Designing a minibinder for a Chryseolinea J domain-containing protein

The target is a J domain-containing protein from Chryseolinea, and the sequence used here may be one domain of it. The binding site is formed mainly by helices from two distant stretches of the chain, one near each end, and mixes hydrophobic side chains with charged ones.

Target sequence: MTHPAHQPNPSAETIRAIESEIAALEAELGGIEARINAFETQVRVALQPQIARLRDLTTLYKRLRNEKKEKRREQKKKGKNYKEPKGLKKTGPAKKMLPSDKRAEEELKRLYKEAVVRVHPDKFVNGDPALSERATTMTAQLNSLYDAGDLQELSALHQHILSGNAMSHVPYQPQTLADPQAMVAYLQKKRDEMMQSLHALKASEWYGIINTHPEPTAFIDTLRPQFEERIQVLTKRTRKA

Starting minibinder, 67 residues: MSKILEEFYEAAESGELNLNEFLRWIILFHFEAERAKKKGGPETAEEYQRAFQILMEEFEESLEEED

Folding the sequences together gives this model.
Amino acid sequence: MTHPAHQPNPSAETIRAIESEIAALEAELGGIEARINAFETQVRVALQPQIARLRDLTTLYKRLRNEKKEKRREQKKKGKNYKEPKGLKKTGPAKKMLPSDKRAEEELKRLYKEAVVRVHPDKFVNGDPALSERATTMTAQLNSLYDAGDLQELSALHQHILSGNAMSHVPYQPQTLADPQAMVAYLQKKRDEMMQSLHALKASEWYGIINTHPEPTAFIDTLRPQFEERIQVLTKRTRKA
Amino acid sequence: MSKILEEFYEAAESGELNLNEFLRWIILFHFEAERAKKKGGPETAEEYQRAFQILMEEFEESLEEED
Repeated sequence: MTHPAHQPNPSAETIRAIESEIAALEAELGGIEARINAFETQVRVALQPQIARLRDLTTLYKRLRNEKKEKRREQKKKGKNYKEPKGLKKTGPAKKMLPSDKRAEEELKRLYKEAVVRVHPDKFVNGDPALSERATTMTAQLNSLYDAGDLQELSALHQHILSGNAMSHVPYQPQTLADPQAMVAYLQKKRDEMMQSLHALKASEWYGIINTHPEPTAFIDTLRPQFEERIQVLTKRTRKA
Repeated sequence: MSKILEEFYEAAESGELNLNEFLRWIILFHFEAERAKKKGGPETAEEYQRAFQILMEEFEESLEEED
């Protein structure tokens, strides 16, 4: 006579354990990404005075040099195509927009920027060509949907991309699979995908930067002289005119 | 020529690069030049340092063109 023990569903405990692993992976991934973003922001803020000075000097230098070259070049052909690129970033044509169109455009741009950042690290990894190809494909899809103004499809692709970084909705949702074995398999796949993302981020050049320069100020001190040297060169060129 | 430099030129040719993206590339190339001095050998270090100078010149030209 056997009374099979009423075993607790091992899938329930297993599901909680895998969800805990996923949460830990998301926390580590998000923590590294936050460190990289903070490092980048500190560099940008600290170098802003040099950037502003470079802008002023470059504008003056190019004006003086172009005036001199224009006179000496004499029989120049038709030099009217010299404006590319226009500034640091191109904006599309300005367009009067209704308030609801403005809100949709702002959300479209927000989702696009967030999604593009998520696929961007693959450009810097000397690793798996399949990961690089997937990132390129997703970037092309993001660009196409953004250009089309397709907020619905861009939101769906954005959610798909973020599932690789996972924590937007990580406590699993009511649409859990009814079959516990199917749920476990799904969670294991999701965990493995996040492990791959974390591995790729740790292999990136940015992870190397924040680990060898944990204090952003020390790295800024190695970089600032490069900007100052350039400022000195342009200062001399604009004085000698 | 590094693959990173080729990726930069492709991004720059698209005309979608903004100031933050230029700074990101500048930071990366400066770091790779430093790393290469310690680890990758003189030719690799010179390659990244030269790429950094090209990137700085492109950055400066972008700042002027906006006016």

Each round makes one replacement in the parent sequence, meaning the best binder design so far. All structures and outcomes are computed, so each verdict comes from a prediction and not from an experiment.

Round 1. What does F59V, in the binder's third helix, do to the starting design? Result: The modelled interface deteriorates sharply. Phe59 only grazes the target's Ile51 and Phe227, yet with valine the binder can no longer be placed reliably. Such light contacts do not explain the loss. The large ring may support the binder's own fold, which a small, beta-branched residue would do poorly.

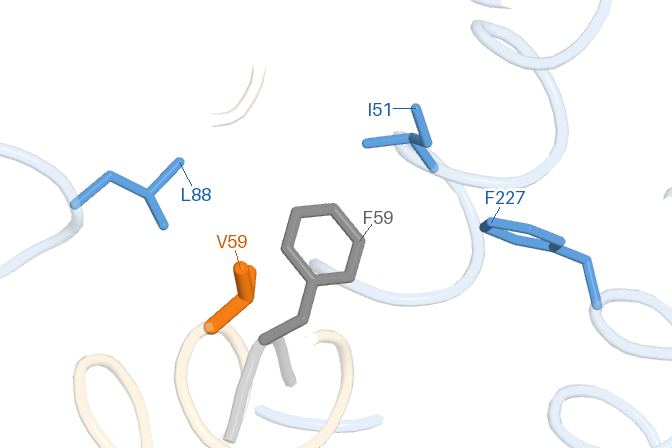
F59V is laid onto the parent's pose near target Ile51, Leu88 and Phe227, with the old side chain gray, the new one orange and target residues blue. These views use one predicted model apiece and draw its polar contacts as dashes; some don't hold up in repeat predictions, and the text doesn't count them.

Round 2. How does Q49L, also in the third helix, fare? Result: The modelled interface deteriorates. Gln49 brushes the target's Gln226, whereas leucine finds no lasting partner. The binder shifts, losing the hydrogen bond from its Asn20 to target Arg44, along with the packing of its Phe52 on Leu223 and its Glu64 on Lys62. The cost may lie in these indirect changes.

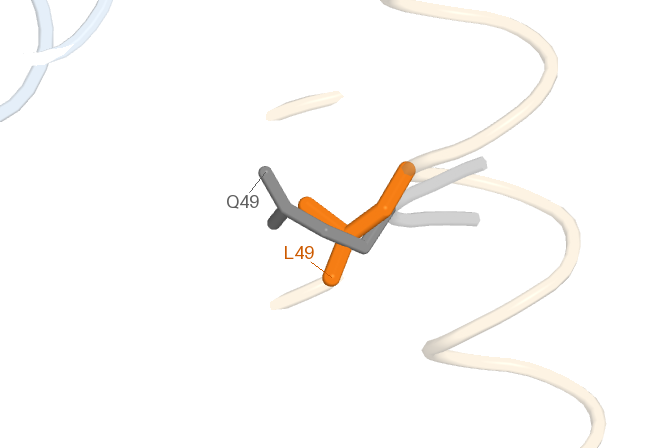
Q49L is shown with the old binder laid onto the new pose and no target residue near enough to draw.

Round 3. What follows when R24P puts proline in the second helix? Result: The modelled interface holds about level. Arg24 lies against the target's Glu40 and Trp206 and forms a salt bridge with Glu40; proline touches both without the bridge. As the pose shifts, binder Asn20 loses its hydrogen bond, while Ile27 reaches target Glu40 and Phe31 reaches target Thr212, perhaps in compensation. The replacement is not kept.

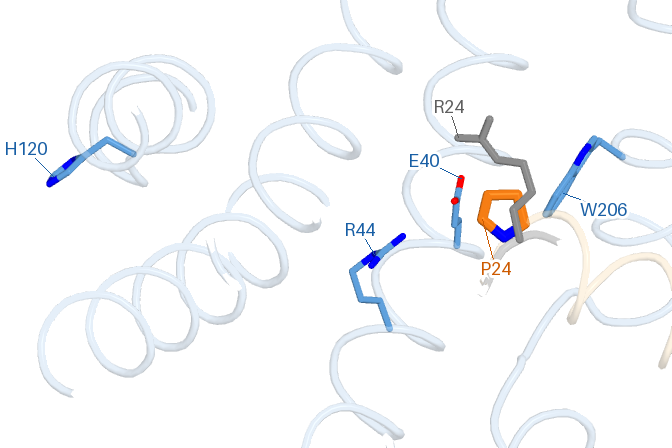
R24P is shown with target Glu40, Arg44, His120 and Trp206.

Round 4. What about tyrosine at the same position, R24Y? Result: There is a large deterioration in the modelled interface. No dependable pose remains to compare with arginine's contacts on target Glu40 and Trp206. Since proline is tolerated, the missing charge is an unlikely cause; the broad, rigid ring may be hard to accommodate.

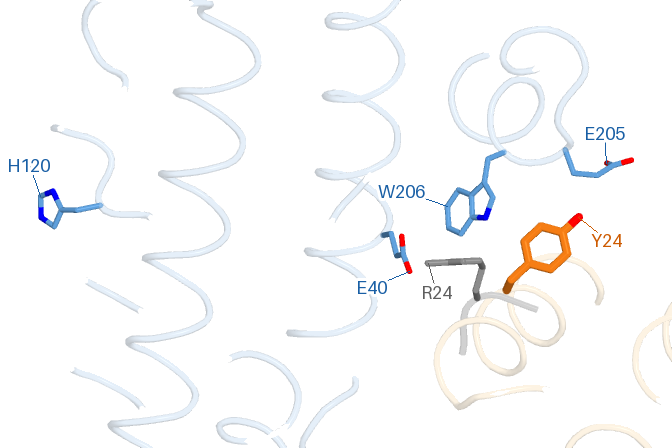
R24Y appears with target Glu40, His120, Glu205 and Trp206.

Round 5. How does the second helix respond to L28Q? Result: The modelled interface deteriorates. Glutamine rests on the target's Trp206 as leucine does, but binder Ile26 loses contact with target Phe227. A polar amide is probably a poorer partner for the tryptophan ring than a hydrocarbon side chain.

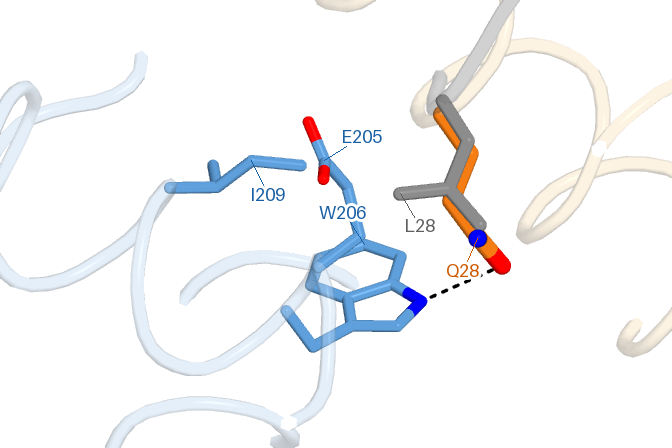
L28Q is shown near target Glu205, Trp206 and Ile209, with the old binder laid onto the new pose.

Round 6. What is the effect of E60D in the third helix? Result: The modelled interface deteriorates greatly. Glu60 lies along the target's Arg230 and forms a salt bridge with it, while the aspartate variant has no reliable placement. The charge is unchanged, which suggests that glutamate's extra reach, or its greater preference for helices, matters here.

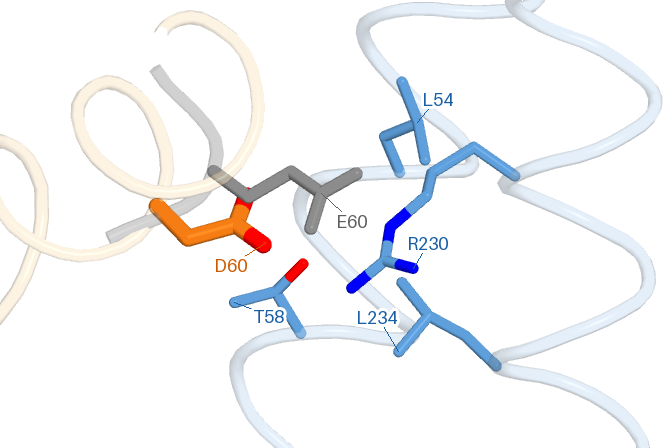
E60D is laid onto the parent's pose beside target Leu54, Thr58, Arg230 and Leu234.

Round 7. What happens when F31Y adds a hydroxyl to a ring in the second helix? Result: The modelled interface improves, and this variant becomes the parent sequence. Phe31 contacts the target's Gly208, Ile209, His213 and Phe219. In a shifted pose, tyrosine keeps Ile209 and Phe219, and binder Glu64 stops packing against target Lys62. The contacts do not explain the gain, though a hydroxyl may suit the polar edge of this hydrophobic patch.

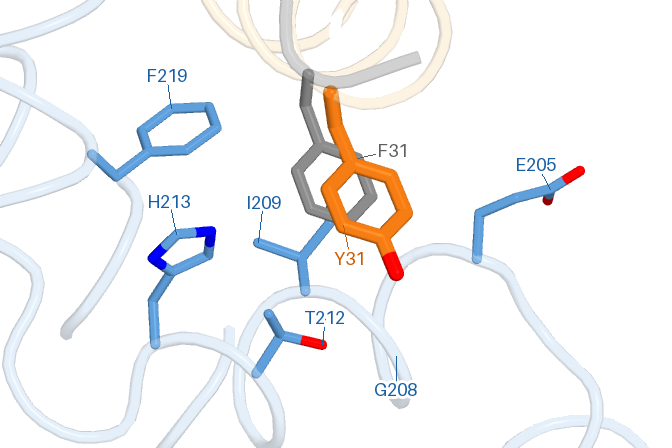
F31Y is shown among target Gly208, Ile209, Thr212, His213 and Phe219.

Round 8. Where does Y31E, at that same position, lead? Result: With glutamate, the modelled interface deteriorates. The new residue keeps target Ile209 and hydrogen-bonds to His213, but gives up Phe219. The binder moves, its Ile26 leaving target Leu223 while its third helix gains contacts, including a salt bridge from Glu61 to target Lys62. These gains apparently cannot replace aromatic packing, and Tyr31 stays.

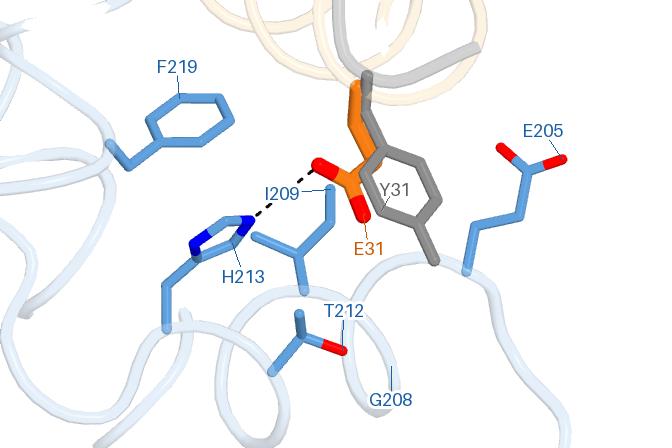
Y31E is shown among target Glu205, Ile209, His213 and Phe219.

Round 9. What comes of M56I in the third helix? Result: The modelled interface deteriorates. Met56 reaches both Phe227 and Arg230 of the target; isoleucine, in an altered pose, reaches only Arg230. Methionine's long, flexible chain probably fits a space that a shorter, branched one cannot fill.

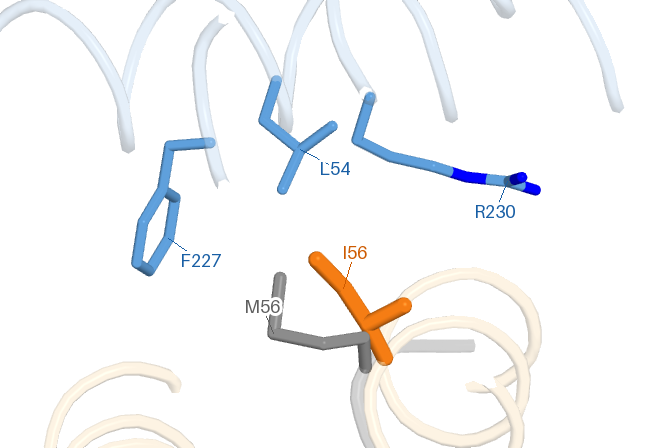
M56I appears beside target Leu54, Phe227 and Arg230.

Round 10. How does the design respond to E58W in the third helix? Result: This replacement improves the modelled interface and joins F31Y in the parent sequence. Neither glutamate nor tryptophan touches the target consistently, so the effect is probably indirect. The binder resettles, bringing its Ile4, Phe22 and Ile27 against target Glu205, Phe227 and Ile209, respectively. In exchange, its Leu23, Phe52 and Glu60 lose packing on Ile51, Leu223 and Arg230.

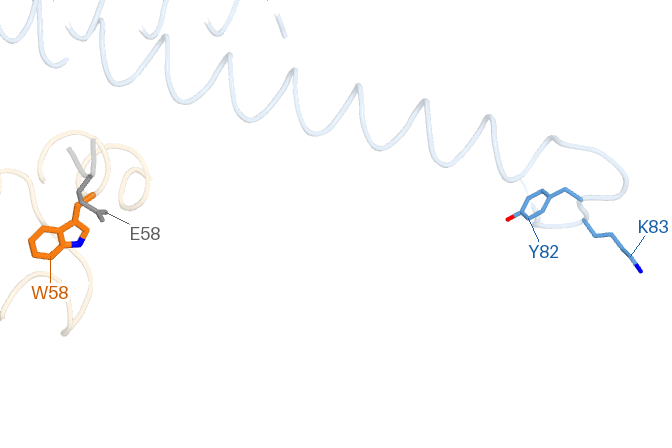
E58W is shown with target Tyr82 and Lys83.

Round 11. What does L23E do in the second helix? Result: The modelled interface deteriorates. Leu23 rests against the target's Arg44, and glutamate adds a salt bridge to that contact. However, the pose shifts: binder Asn20 loses its hydrogen bond to Arg44 and binder Leu19 leaves target Ile51, although Phe52 and Glu60 recover their packing. The new charge pair seems not to repay the disruption around it.

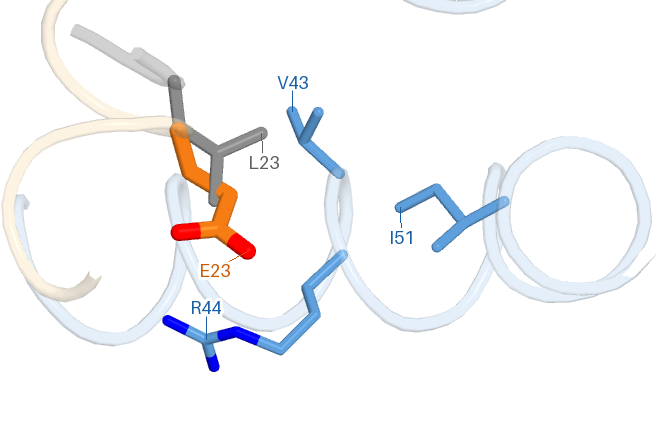
L23E appears beside target Val43, Arg44 and Ile51.

Round 12. How does F59Y, in the third helix, compare with the parent sequence? Result: The modelled interface is essentially unchanged, and Phe59 stays. Phenylalanine barely reaches target Ile51, whereas tyrosine settles on target Leu54, and a shift returns binder Leu23 to Ile51. Set beside the valine result, this suggests that the position needs a large ring, with or without a hydroxyl.

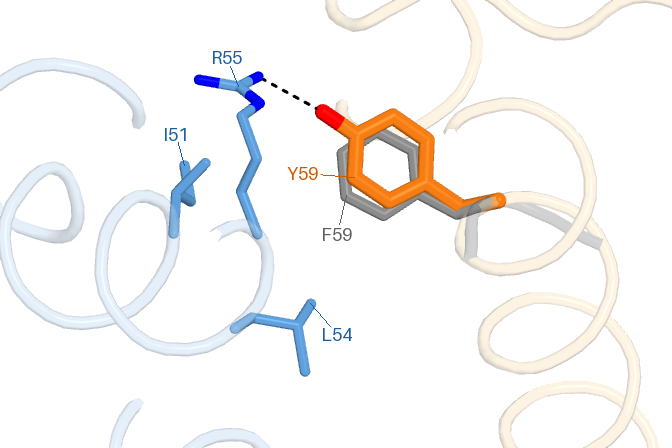
F59Y is shown near target Ile51, Leu54 and Arg55, with the old binder laid onto the new pose.

Round 13. What follows from N20R, early in the second helix? Result: Little changes in the quality of the modelled interface. Asn20 hydrogen-bonds to the target's Arg44. Arginine instead hydrogen-bonds to target Asn37 and lies against Glu40, forming a salt bridge. One set of polar contacts appears to substitute for the other, and the replacement is not carried forward.

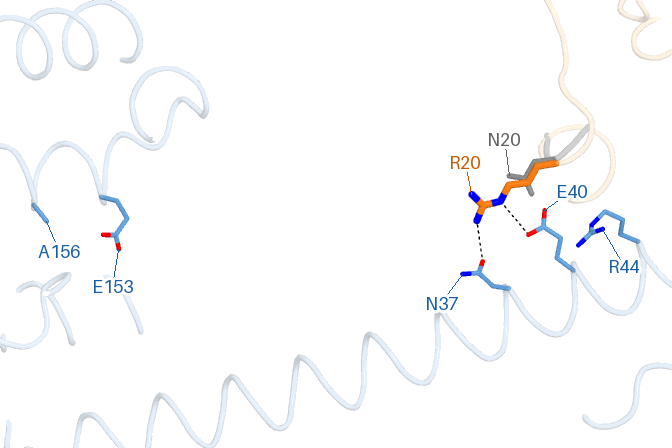
N20R is shown with target residues including Asn37, Glu40 and Arg44.

Round 14. What happens when E61A removes a charge from the third helix? Result: The modelled interface holds steady. Glutamate and alanine both just skim the target's Lys62, so this side chain probably contributes little. Binder Tyr31 gains a hydrogen bond to target Thr212 without a clear overall benefit, and Glu61 stays.

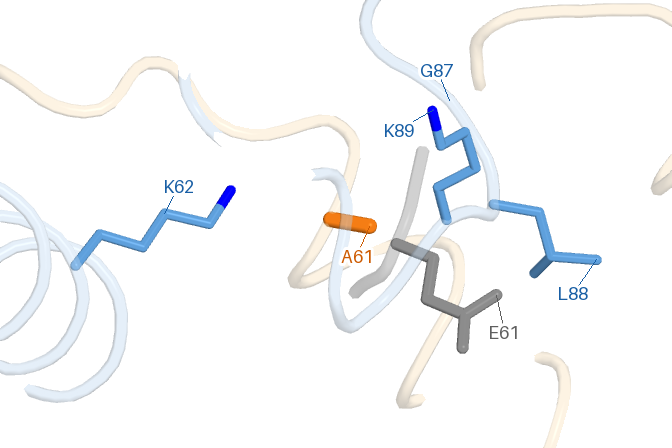
E61A appears with target Lys62, Gly87, Leu88 and Lys89.

Round 15. How does L28V fare in the second helix? Result: It leaves the modelled interface about as good as before. Valine keeps leucine's contacts with target Glu205 and Trp206, and a shift brings binder Phe52 onto target Leu223. A somewhat smaller hydrophobic residue seems sufficient, though the parent sequence keeps leucine.

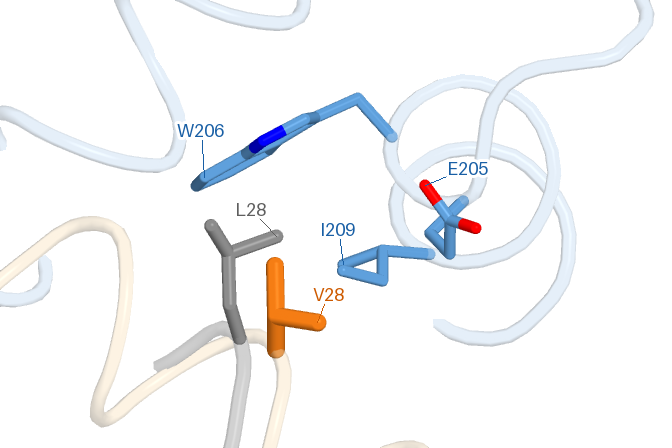
L28V is shown beside target Glu205, Trp206 and Ile209.

Round 16. And what of alanine there, L28A? Result: The modelled interface deteriorates. Alanine loses the packing on target Glu205 and Trp206 and only grazes Ile209. Together with the glutamine and valine results, this suggests that position 28 needs a side chain both nonpolar and large enough to reach the tryptophan.

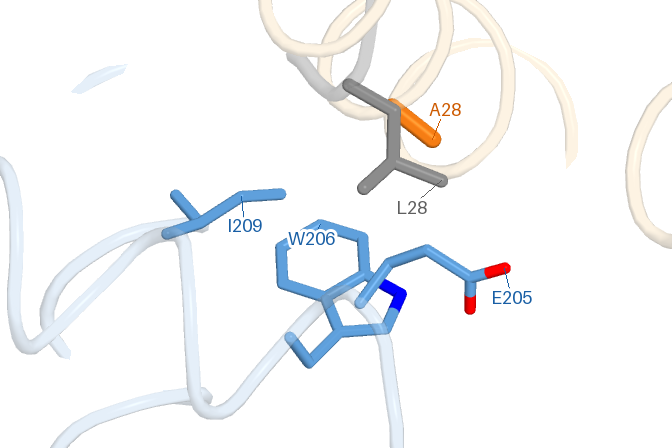
L28A is shown beside target Glu205, Trp206 and Ile209.

Round 17. What does R24K, an exchange of positive residues in the second helix, bring? Result: The modelled interface stays about level, and Arg24 is retained. Lysine lies against target Glu40 and Trp206 without arginine's salt bridge, while binder Leu19 moves onto target Arg44. As with proline, the bridge appears dispensable.

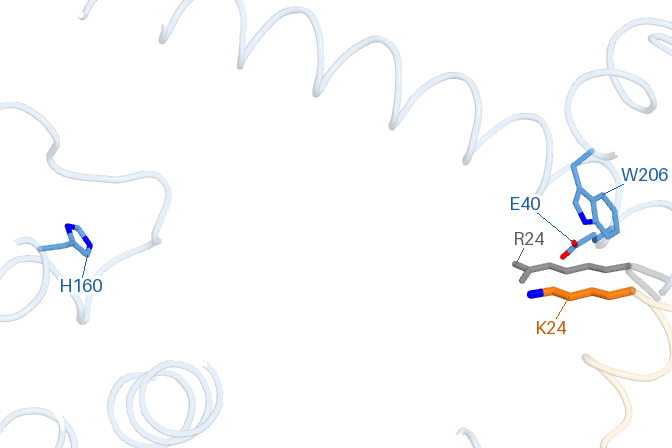
R24K appears with target Glu40, His160 and Trp206.

Round 18. What is the effect of I27L, in the middle of the second helix? Result: The modelled interface deteriorates sharply. Ile27 nestles among the target's Phe39, Glu40, Val43, Trp206, Ile209 and Phe219; leucine keeps only Phe39, Trp206 and Phe219. In the shifted pose, binder His30 loses its hydrogen bond to target Thr222 and Tyr31 leaves Phe219, although Glu64 gains contact with target Lys62. Because the two residues are isomers, the pocket seems to select for branching pattern.

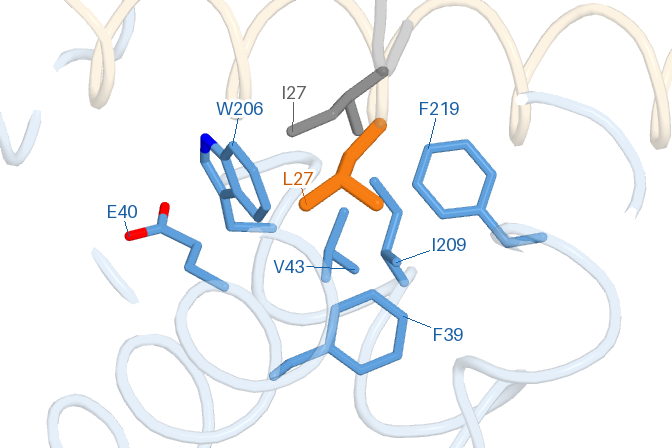
I27L is shown among target Phe39, Glu40, Val43, Trp206, Ile209 and Phe219.

The best design overall is F31Y+E58W. Its modelled interface is greatly improved over the start and is predicted with confidence.

Final sequence: MSKILEEFYEAAESGELNLNEFLRWIILFHYEAERAKKKGGPETAEEYQRAFQILMEWFEESLEEED

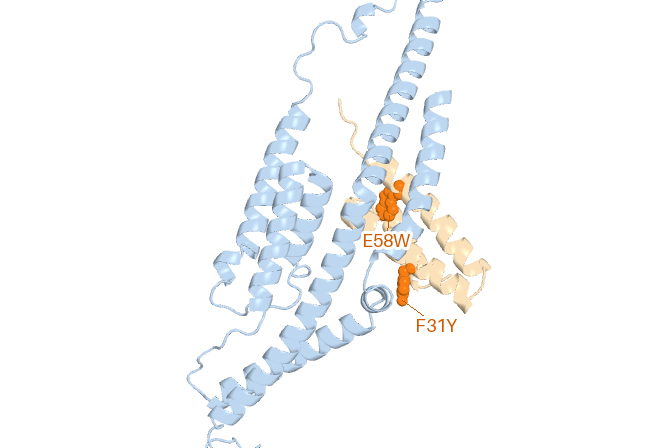
The whole final complex is shown with the target pale blue, the binder pale orange and the side chains changed by F31Y+E58W as orange spheres.

For this target, the predictions favor a binder that lays a closely fitted hydrophobic helix across the site. Isoleucine at binder position 27 fills the pocket around target Phe39, Trp206 and Phe219. Leucine or valine at 28 covers Trp206, and tyrosine at 31 lies against Ile209 and Phe219. In the final model, binder Phe22 and Ile26 also meet target Phe227, and His30 hydrogen-bonds to Thr222 and Gln226, though these positions are untested.

On the binder's third helix, the predictions favor methionine at 56 reaching target Phe227, glutamate at 60 pairing with target Arg230, and an aromatic ring at 59. They also prefer tryptophan at 58 and glutamine at 49, despite little or no direct contact. Binder positions 20 and 61 tolerate the replacements tried, and 24 accepts arginine, lysine or proline.

The binder changes to avoid, by these predictions, are leucine at 27 or 49, isoleucine at 56, valine at 59, aspartate at 60, tyrosine at 24, and alanine or glutamine at 28. Glutamate at 23 or 31 is also disfavored, even though it makes a new salt bridge or hydrogen bond.